User: I have a minibinder for the bacterial small ribosomal subunit protein bS6. How does it sit?

Target: MNTTTPHRRLYETTVIINAALEDADIRATIDRFKEYIVSHGGEVLLFYELGKRRLAYPIKKRNNGYYVYAAYEAHPTALPLLERLFLLEENFLRHLTLQIDPTILAYRRQHPPQSGQLIPETVRAAQPISEEEFADEVEEEVADEGEAEEEEEV

Starting design: GVRVIEITGRIRPNELADVLFDLFMYLAEVSGEAEARLERLIAELKEAYRRGESVDVDFRLEYEQ

Backbone model:
């Protein structure tokens, strides 16, 4: 027999909540995220409110997403229902659900997303572009670009 | 200014969850064509993750903030 038996599986879901909401509505939406999981038999193991994602350049117009991460244990039969709820929730701009294993769960517990870079060494995250690399004028606003991990570059 | 997301190399199955999480975090920073390109990459990596397969990636995205 395979291992698709009654054991619950581990999942993680990250949601991006509409950050244009007032703080109280953001809070209510965060609470609803957890309630969706619990009301469908999920057991929440990790719950990280990652907050608004800050970039090297603050984007006032695009202070867009309040990120929340949950790792939980649930029966696989609940996942299609949860996925539909996440899609129907007007204030979830995006969500990503993955089935994980105990090794990934342990890593998430030891390295909460807010405390470190999660991209593997062979992958490079977004970086400010120096002017000589792009040969482009910085936007007519103040430019804050770093080539050697400086937070600004002229 | 202009920002760059660049991913080059082989991503092993046990690394894909971390890569997917980080790319997903960048979705709030992009819109339009850049968003569509990032979403396509995320979908591709999610499928590789589901299959438990390594994937070779050569991806570069420039976008405005």
């Amino acid at each position: 027999m395979n291992t698709t038996t009654p054991h619950r599986r581990l999942y993680e879901t990250t949601v991006i909540i509409n950050a244009a909401l007032e703080d109280a509505d953001i809070r209510a939406t965060i609470d609803r995220f957890k309630e969706y999981i619990v009301s469908h038999g999920g057991e929440v193991l990790l719950f990280y409110e990652l907050g608004k994602r800050r970039l090297a350049y603050p984007i006032k117009k695009r202070n867009n997403g309040y990120y929340v991460y949950a790792a939980y244990e649930a029966h696989p039969t609940a996942l299609p229902l949860l996925e539909r709820l996440f899609l129907l929730e007007e204030n979830f701009l995006r969500h990503l659900t993955l089935q994980i294993d105990p090794t990934i769960l342990a890593y998430r517990r030891q390295h909460p997303p807010q405390s470190g870079q999660l991209i593997p060494e062979t992958v490079r995250a977004a970086q400010p572009i120096s002017e000589e690399e792009f040969a482009d004028e910085v936007e007519e606003e103040v430019a804050d670009e770093g080539e050697a991990e400086e937070e600004e570059e002229v | 200014g202009v920002r760059v997301i660049e991913i080059t190399g082989r991503i092993r199955p046990n690394e894909l969850a971390d890569v997917l999480f980080d790319l997903f975090m960048y979705l709030a920073e992009v819109s339009g064509e850049a968003e569509a390109r990032l979403e396509r990459l995320i979908a591709e990596l999610k499928e590789a993750y589901r299959r438990g397969e390594s994937v070779d990636v050569d991806f570069r995205l420039e976008y405005e903030q």

Advisor: Structures and binding effects here are all predicted from modelled interfaces, not measured. The binder's first helix lies across the target's sheet, with binder Phe21, Phe24 and Met25 making broad contact. Its second helix reaches target Arg94, Leu96, Leu98 and Gln99, while its strands meet the target's C-terminal tail. Each step is compared with the incumbent, the best design so far.

User: Binder Tyr63 rests on target Ala126, while Glu64 and Gln65 have no lasting contact. Following Y63F + E64T + Q65N, how does binding compare?

Advisor: It is predicted to be worse. None of the new residues engages the target, and binder Arg3 and Tyr26 also lose target Ala126. A looser hold on the tail may contribute, but no single replacement can be blamed.

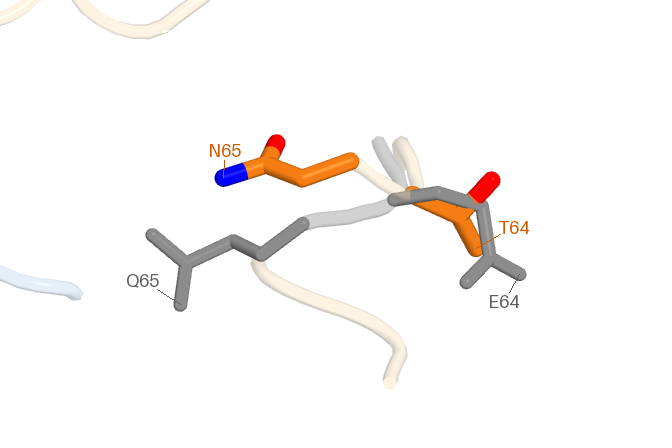
Q65N and E64T, with no target residue near enough to draw; close-ups show old side chains gray, new ones orange and target residues blue. Throughout, dashed lines are the polar contacts of just the one model drawn; the discussion ignores those that don't recur across predictions.

User: Binder Ala28 touches target Tyr67. Should I worry about A28G?

Advisor: No, predicted binding improves, and this becomes the incumbent. Gly28 makes a backbone-to-backbone hydrogen bond with target Ala56, and binder Glu29 gains a salt bridge to target Arg53, although some tail contacts go. Removing the methyl probably lets the helix approach the target's loop.

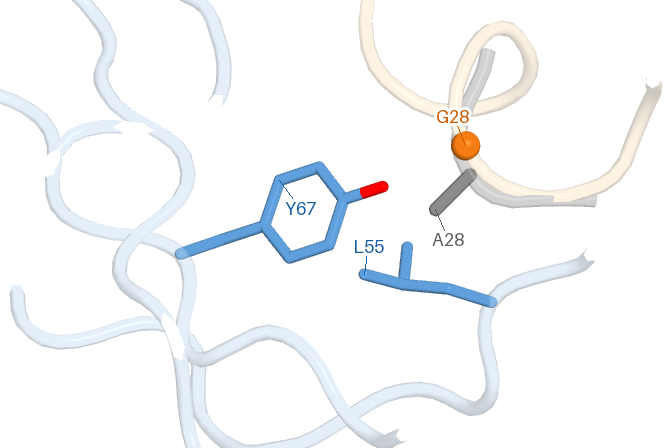
A28G with target Leu55 and Tyr67.

User: How does E29G, at the glutamate bridging to target Arg53, alter recognition?

Advisor: Predicted recognition worsens sharply. Gly29 only grazes target Leu55 and Tyr57, and binder Gly28 loses its hydrogen bond. Besides removing the charge pair, a second consecutive glycine may loosen the helix.

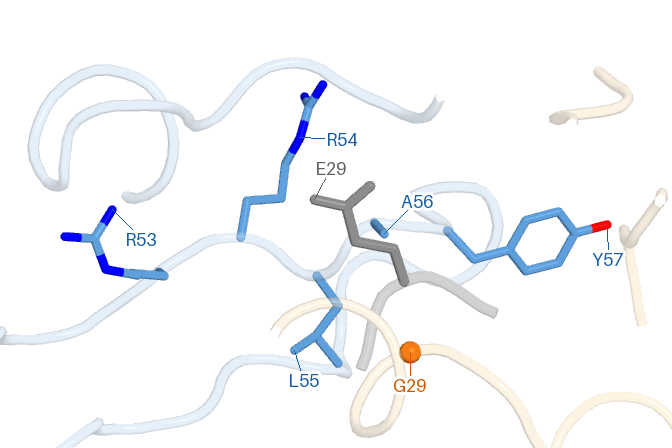
E29G with target Arg53, Leu55 and Tyr57.

User: Binder Leu20 lies against target Leu98. Does binding go down after L20R?

Advisor: Yes, steeply in the prediction, and no reliable placement emerges. A charged side chain probably suits this hydrophobic contact poorly.

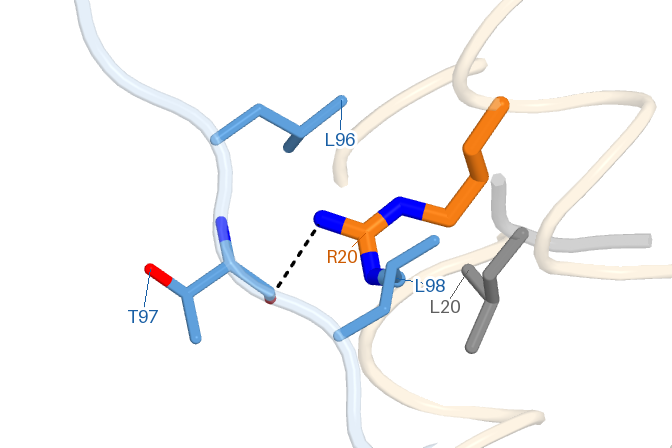
L20R with target Leu96, Thr97 and Leu98.

User: Binder Val4 now lacks a stable contact, Ala17 touches target Ile104 and bonds through its backbone to Arg108, and Glu29 pairs with target Arg53. How does V4P + A17E + E29P compare?

Advisor: It is predicted to bind far worse, with no dependable complex. Prolines can disrupt strands and helices, and the salt bridge is forfeited, but these causes cannot be separated.

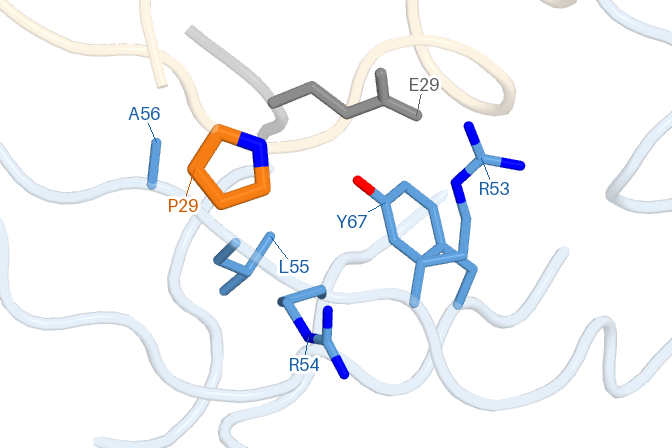
E29P with target Arg53, Ala56 and Tyr67.

User: Is A17S + L27I + Y49D a risk? Ala17 has those same contacts, and binder Leu27 touches target Arg94. Binder Tyr49 meets target Leu98, Gln99 and Ile104, hydrogen bonding to Gln99's backbone.

Advisor: Yes, binding is predicted to worsen greatly. Ser17 keeps its contacts, but Ile27 and Asp49 only skim the target. Losing the tyrosine ring is a plausible cause, though not isolated here.

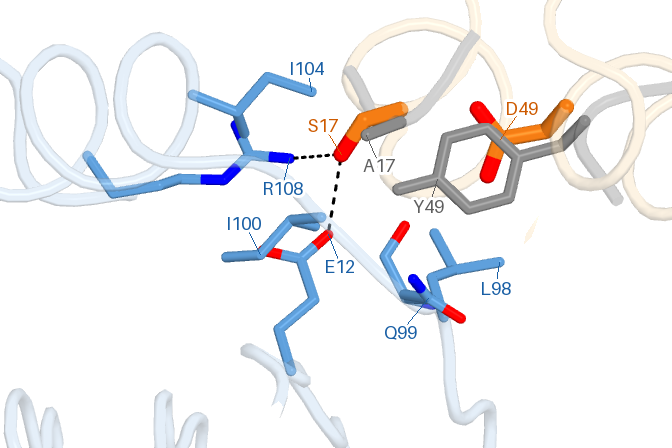
A17S and Y49D with target Leu98, Gln99, Ile104 and Arg108.

User: How does Y49Q alone, at that same tyrosine, alter recognition?

Advisor: Predicted recognition is far poorer, and the binder finds no convincing position. Glutamine can hydrogen bond, but probably cannot cover target Leu98 and Ile104 as the ring does.

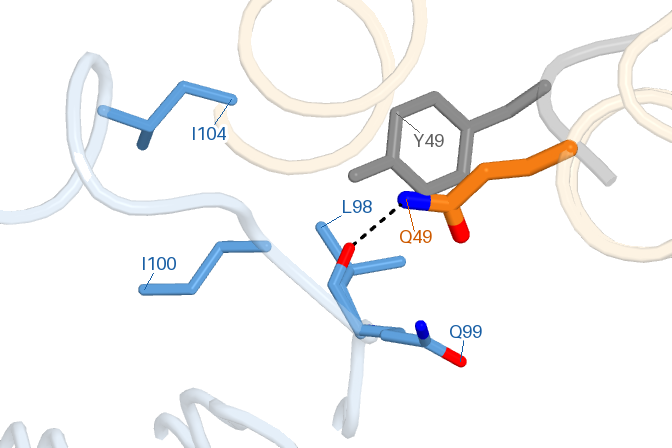
Y49Q with target Leu98, Gln99 and Ile104.

User: Binder Glu6 has no persistent contact in the incumbent. Does E6H lower binding?

Advisor: No, predicted binding stays about level, and the incumbent remains. His6 brushes target Thr122 and Val123, apparently too lightly to matter.

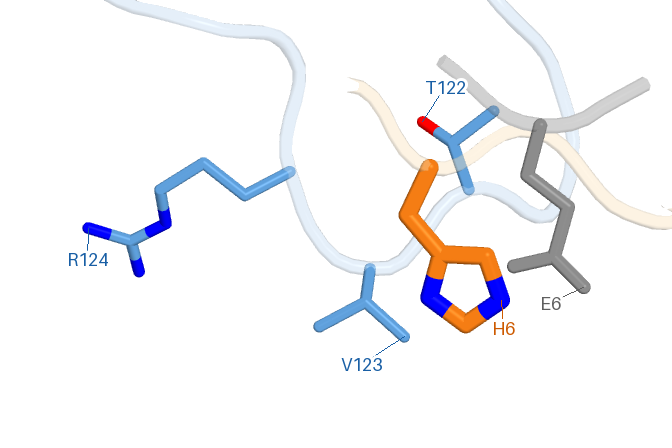
E6H with target Thr122, Val123 and Arg124.

User: Binder Phe24 nestles among target Thr14, Ile16, Arg94, His95 and Leu96. How does F24H compare?

Advisor: It is predicted to bind much worse, without a trustworthy placement. Histidine is aromatic too, but smaller and more polar, so it probably fills this largely nonpolar site badly.

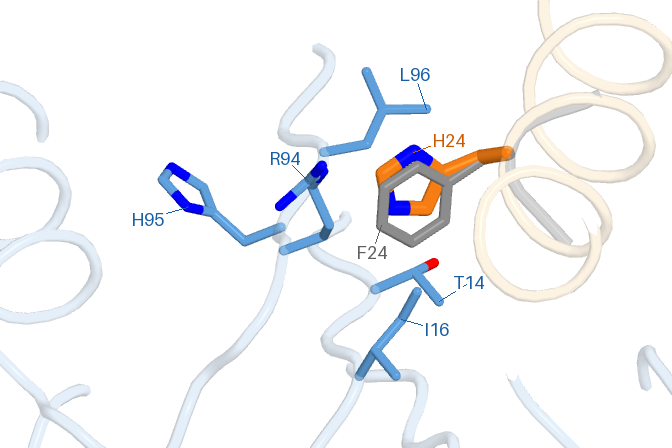
F24H with target Thr14, Ile16, Arg94, His95 and Leu96.

User: Should E33F + E35W + R60K worry me? Of these binder residues only Glu35 holds the target, through a salt bridge to Arg94.

Advisor: Yes, predicted binding worsens. Trp35 leans on target Arg94, while Phe33 and Lys60 gain no contact. Packing may substitute poorly for charge pairing, though the other replacements could contribute.

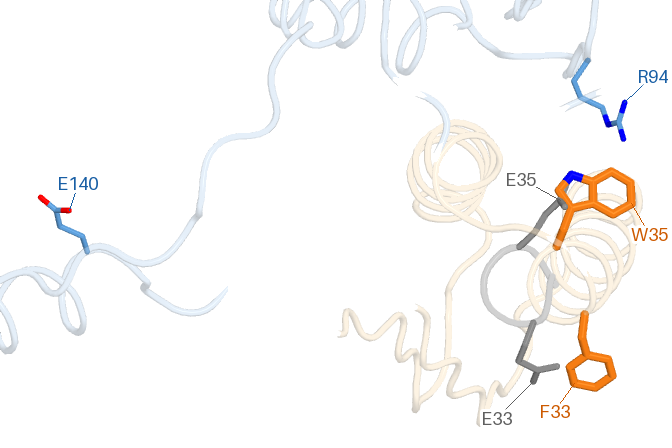
E35W and E33F with target Arg94 and Glu140.

User: How does V4H + G32A + Y49V alter recognition? Binder Val4 and Gly32 have no regular partner, and Tyr49 covers target Leu98, Gln99 and Ile104.

Advisor: Predicted recognition falls heavily, leaving no credible arrangement. That fits the other losses of Tyr49, without clearing the two accompanying replacements.

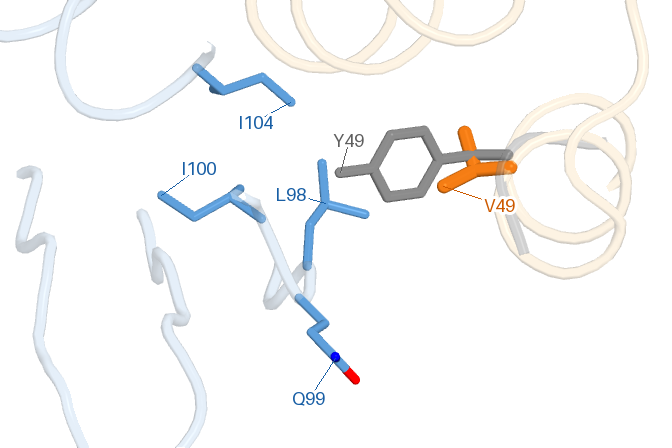
Y49V with target Leu98, Gln99 and Ile104.

User: Does binding go down with G32K, at that non-contacting loop glycine?

Advisor: Yes, a large drop is predicted. Lys32 also stays off the target, yet binder Phe21, Met25 and Tyr49 each lose an interaction. Glycine may permit a turn that positions the two helices.

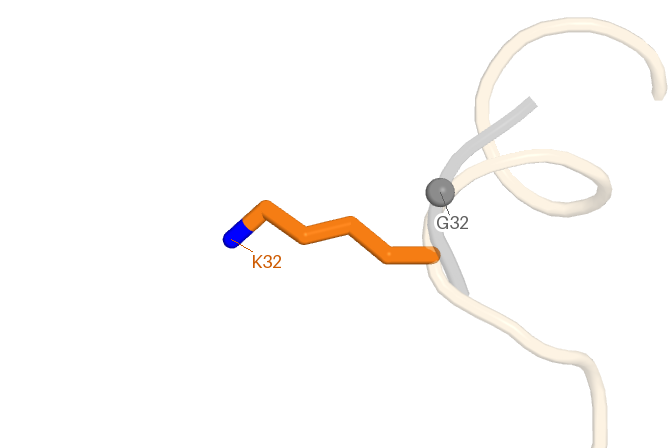
G32K, with no target residue near enough to draw.

User: Binder Glu39 pairs with target Arg94, Glu64 is free, and Gln65 has a backbone hydrogen bond with target Arg62. How does E39D + E64K + Q65H compare?

Advisor: It is predicted to bind worse. Asp39 keeps the salt bridge, Lys64 stays free, and His65 trades the hydrogen bond for a glancing contact with target Pro58. The contacts don't single out a cause.

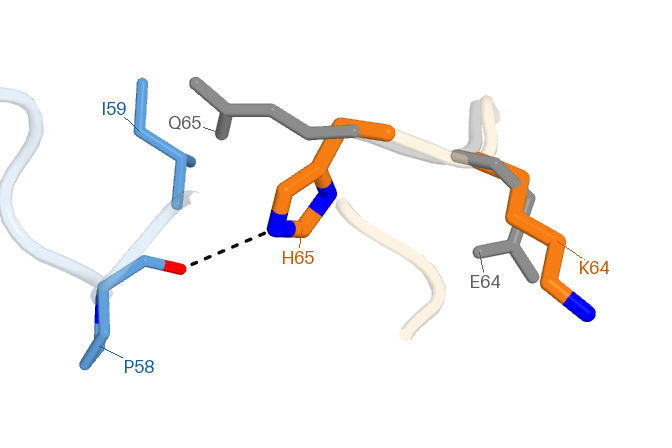
Q65H and E64K with target Pro58 and Ile59.

User: Should I fear E39R, at that same partner of target Arg94?

Advisor: Yes, binding is predicted to suffer badly, and the modelled placement becomes unreliable. Reversing the charge probably turns attraction to Arg94 into repulsion.

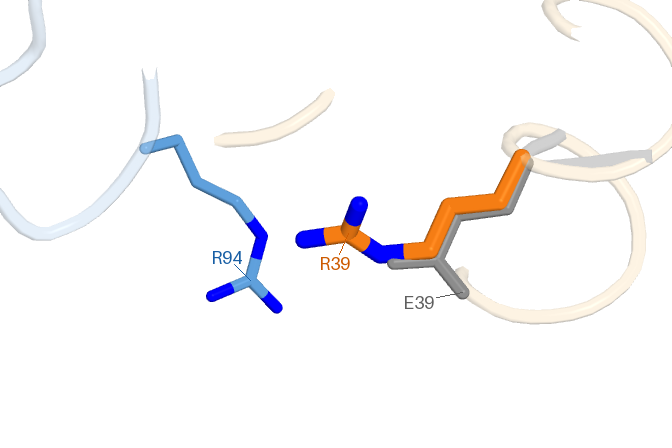
E39R with target Arg94.

User: Binder Asp18 forms a salt bridge with target Arg108. How does D18N alter recognition?

Advisor: Predicted recognition improves, making this the incumbent. Asn18 hydrogen bonds to Arg108 as the binder resettles. A neutral partner apparently suffices, though the contacts don't explain why it does better.

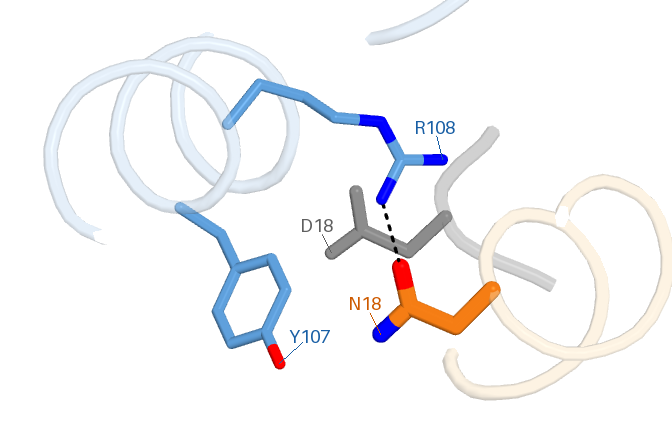
D18N with target Tyr107 and Arg108.

User: Binder Ile11 has no sustained target contact. Does I11S bring binding down?

Advisor: Yes, predicted binding drops greatly. Ser11 makes no lasting contact either, but the binder moves. Isoleucine may support the binder's own fold, which target contacts cannot show.

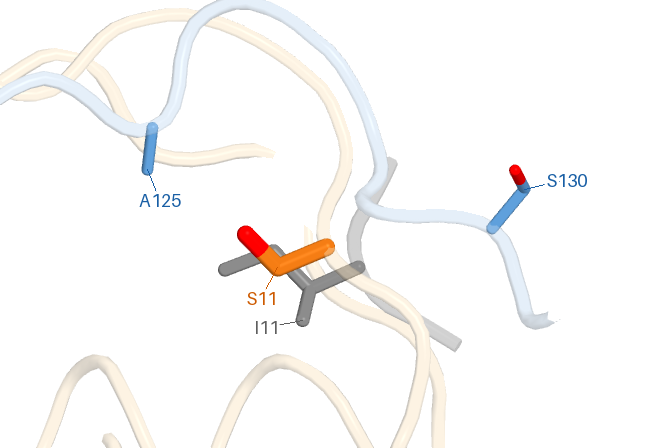
I11S with target Ala125 and Ser130.

User: Binder Arg3 grazes target Ile119, and Val19 grazes target Thr122. Binder Met25 meets target Leu50 and Tyr67, with a backbone hydrogen bond to the latter. How does R3Q + V19A + M25A compare?

Advisor: It is predicted to bind worse. Gln3 and Ala19 lose touch, and Ala25 keeps Tyr67 but not Leu50. The bonds from binder Gly28 and Glu29 also vanish. Methionine's reach may help seat the helix, though its effect isn't isolated.

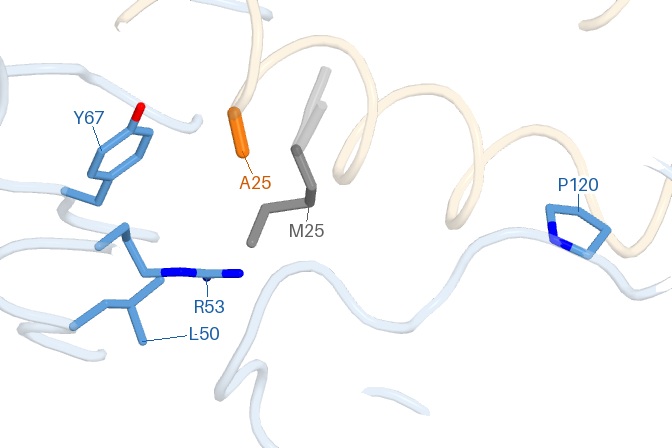
M25A with target Leu50, Arg53 and Tyr67.

User: Binder Val2 now has no firm contact. Is V2R a concern?

Advisor: No, it seems to leave predicted binding alone, and the incumbent stays. Arg2 finds no partner either, suggesting a tolerant position.

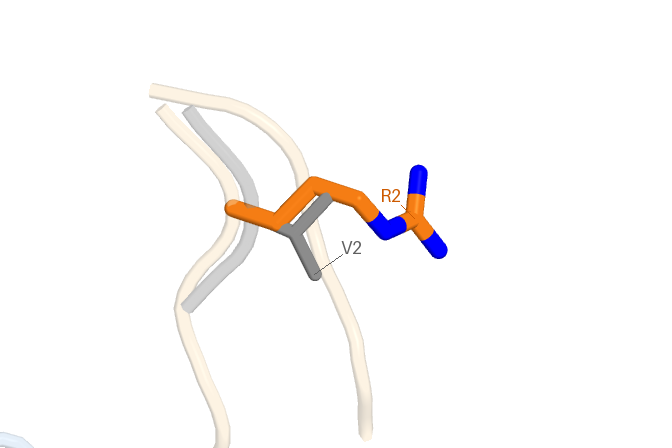
V2R, with no target residue near enough to draw.

User: Binder Ala17 touches target Ile104, Asp22 lies on target Pro120, and Ser31 skims target Ala56 and Tyr57. How does A17P + D22Y + S31D alter recognition?

Advisor: Predicted recognition improves, and all three are kept. Pro17 retains Ile104 and restores the backbone hydrogen bond to target Arg108, Tyr22 rests on Pro120, and Asp31 makes only light contact. Binder Met25 gains target Ile119, while binder Tyr26 bonds to the backbone of target Pro120 and Glu121. Proline may steady the helix's start and tyrosine may suit Pro120, but the credit cannot be divided.

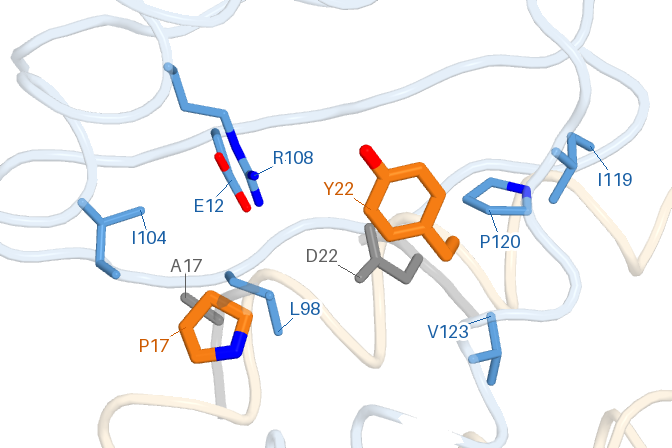
A17P and D22Y with target Ile104, Arg108, Ile119 and Pro120.

User: Which design is best overall?

Advisor: The one carrying A17P + D18N + D22Y + A28G + S31D. It is predicted to bind far better than the start, with a confidently modelled interface.

Final design: GVRVIEITGRIRPNELPNVLFYLFMYLGEVDGEAEARLERLIAELKEAYRRGESVDVDFRLEYEQ

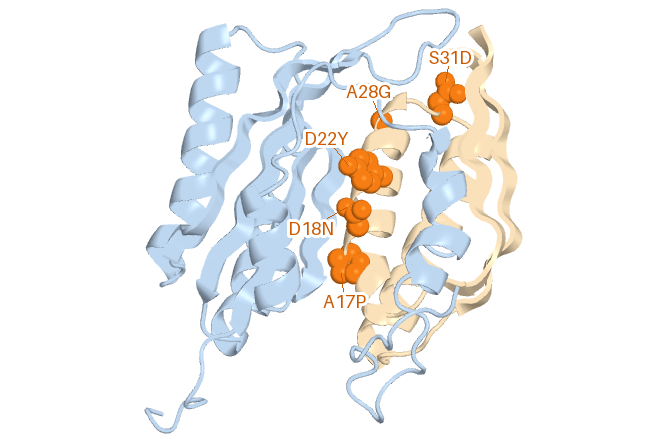
The final complex, with the target pale blue, the binder pale orange and side chains differing from the start as orange spheres.

User: So what does this target want from a binder?

Advisor: The predictions favor hydrophobic anchors on the target's sheet: binder Leu20 against Leu98, Phe24 beside Ile16 and Leu96, and Tyr49 over Leu98 and Gln99. Binder Phe21 and Met25 extend that surface toward target Leu50, though neither is tested alone.

Around these, they favor acidic residues at binder positions 35 and 39 facing target Arg94, neutral Asn18 beside target Arg108, and Gly28 against the target's Ala56 loop, with Glu29 retained next to it. Binder Pro17, Tyr22 and Asp31 are supported only as a set, while positions 2 and 6 tolerate the replacements tried.

They argue against polar or charged substitutes for the anchors, a positive charge facing target Arg94, and casual changes to binder Ile11 or Gly32, which appear to matter without holding the target themselves.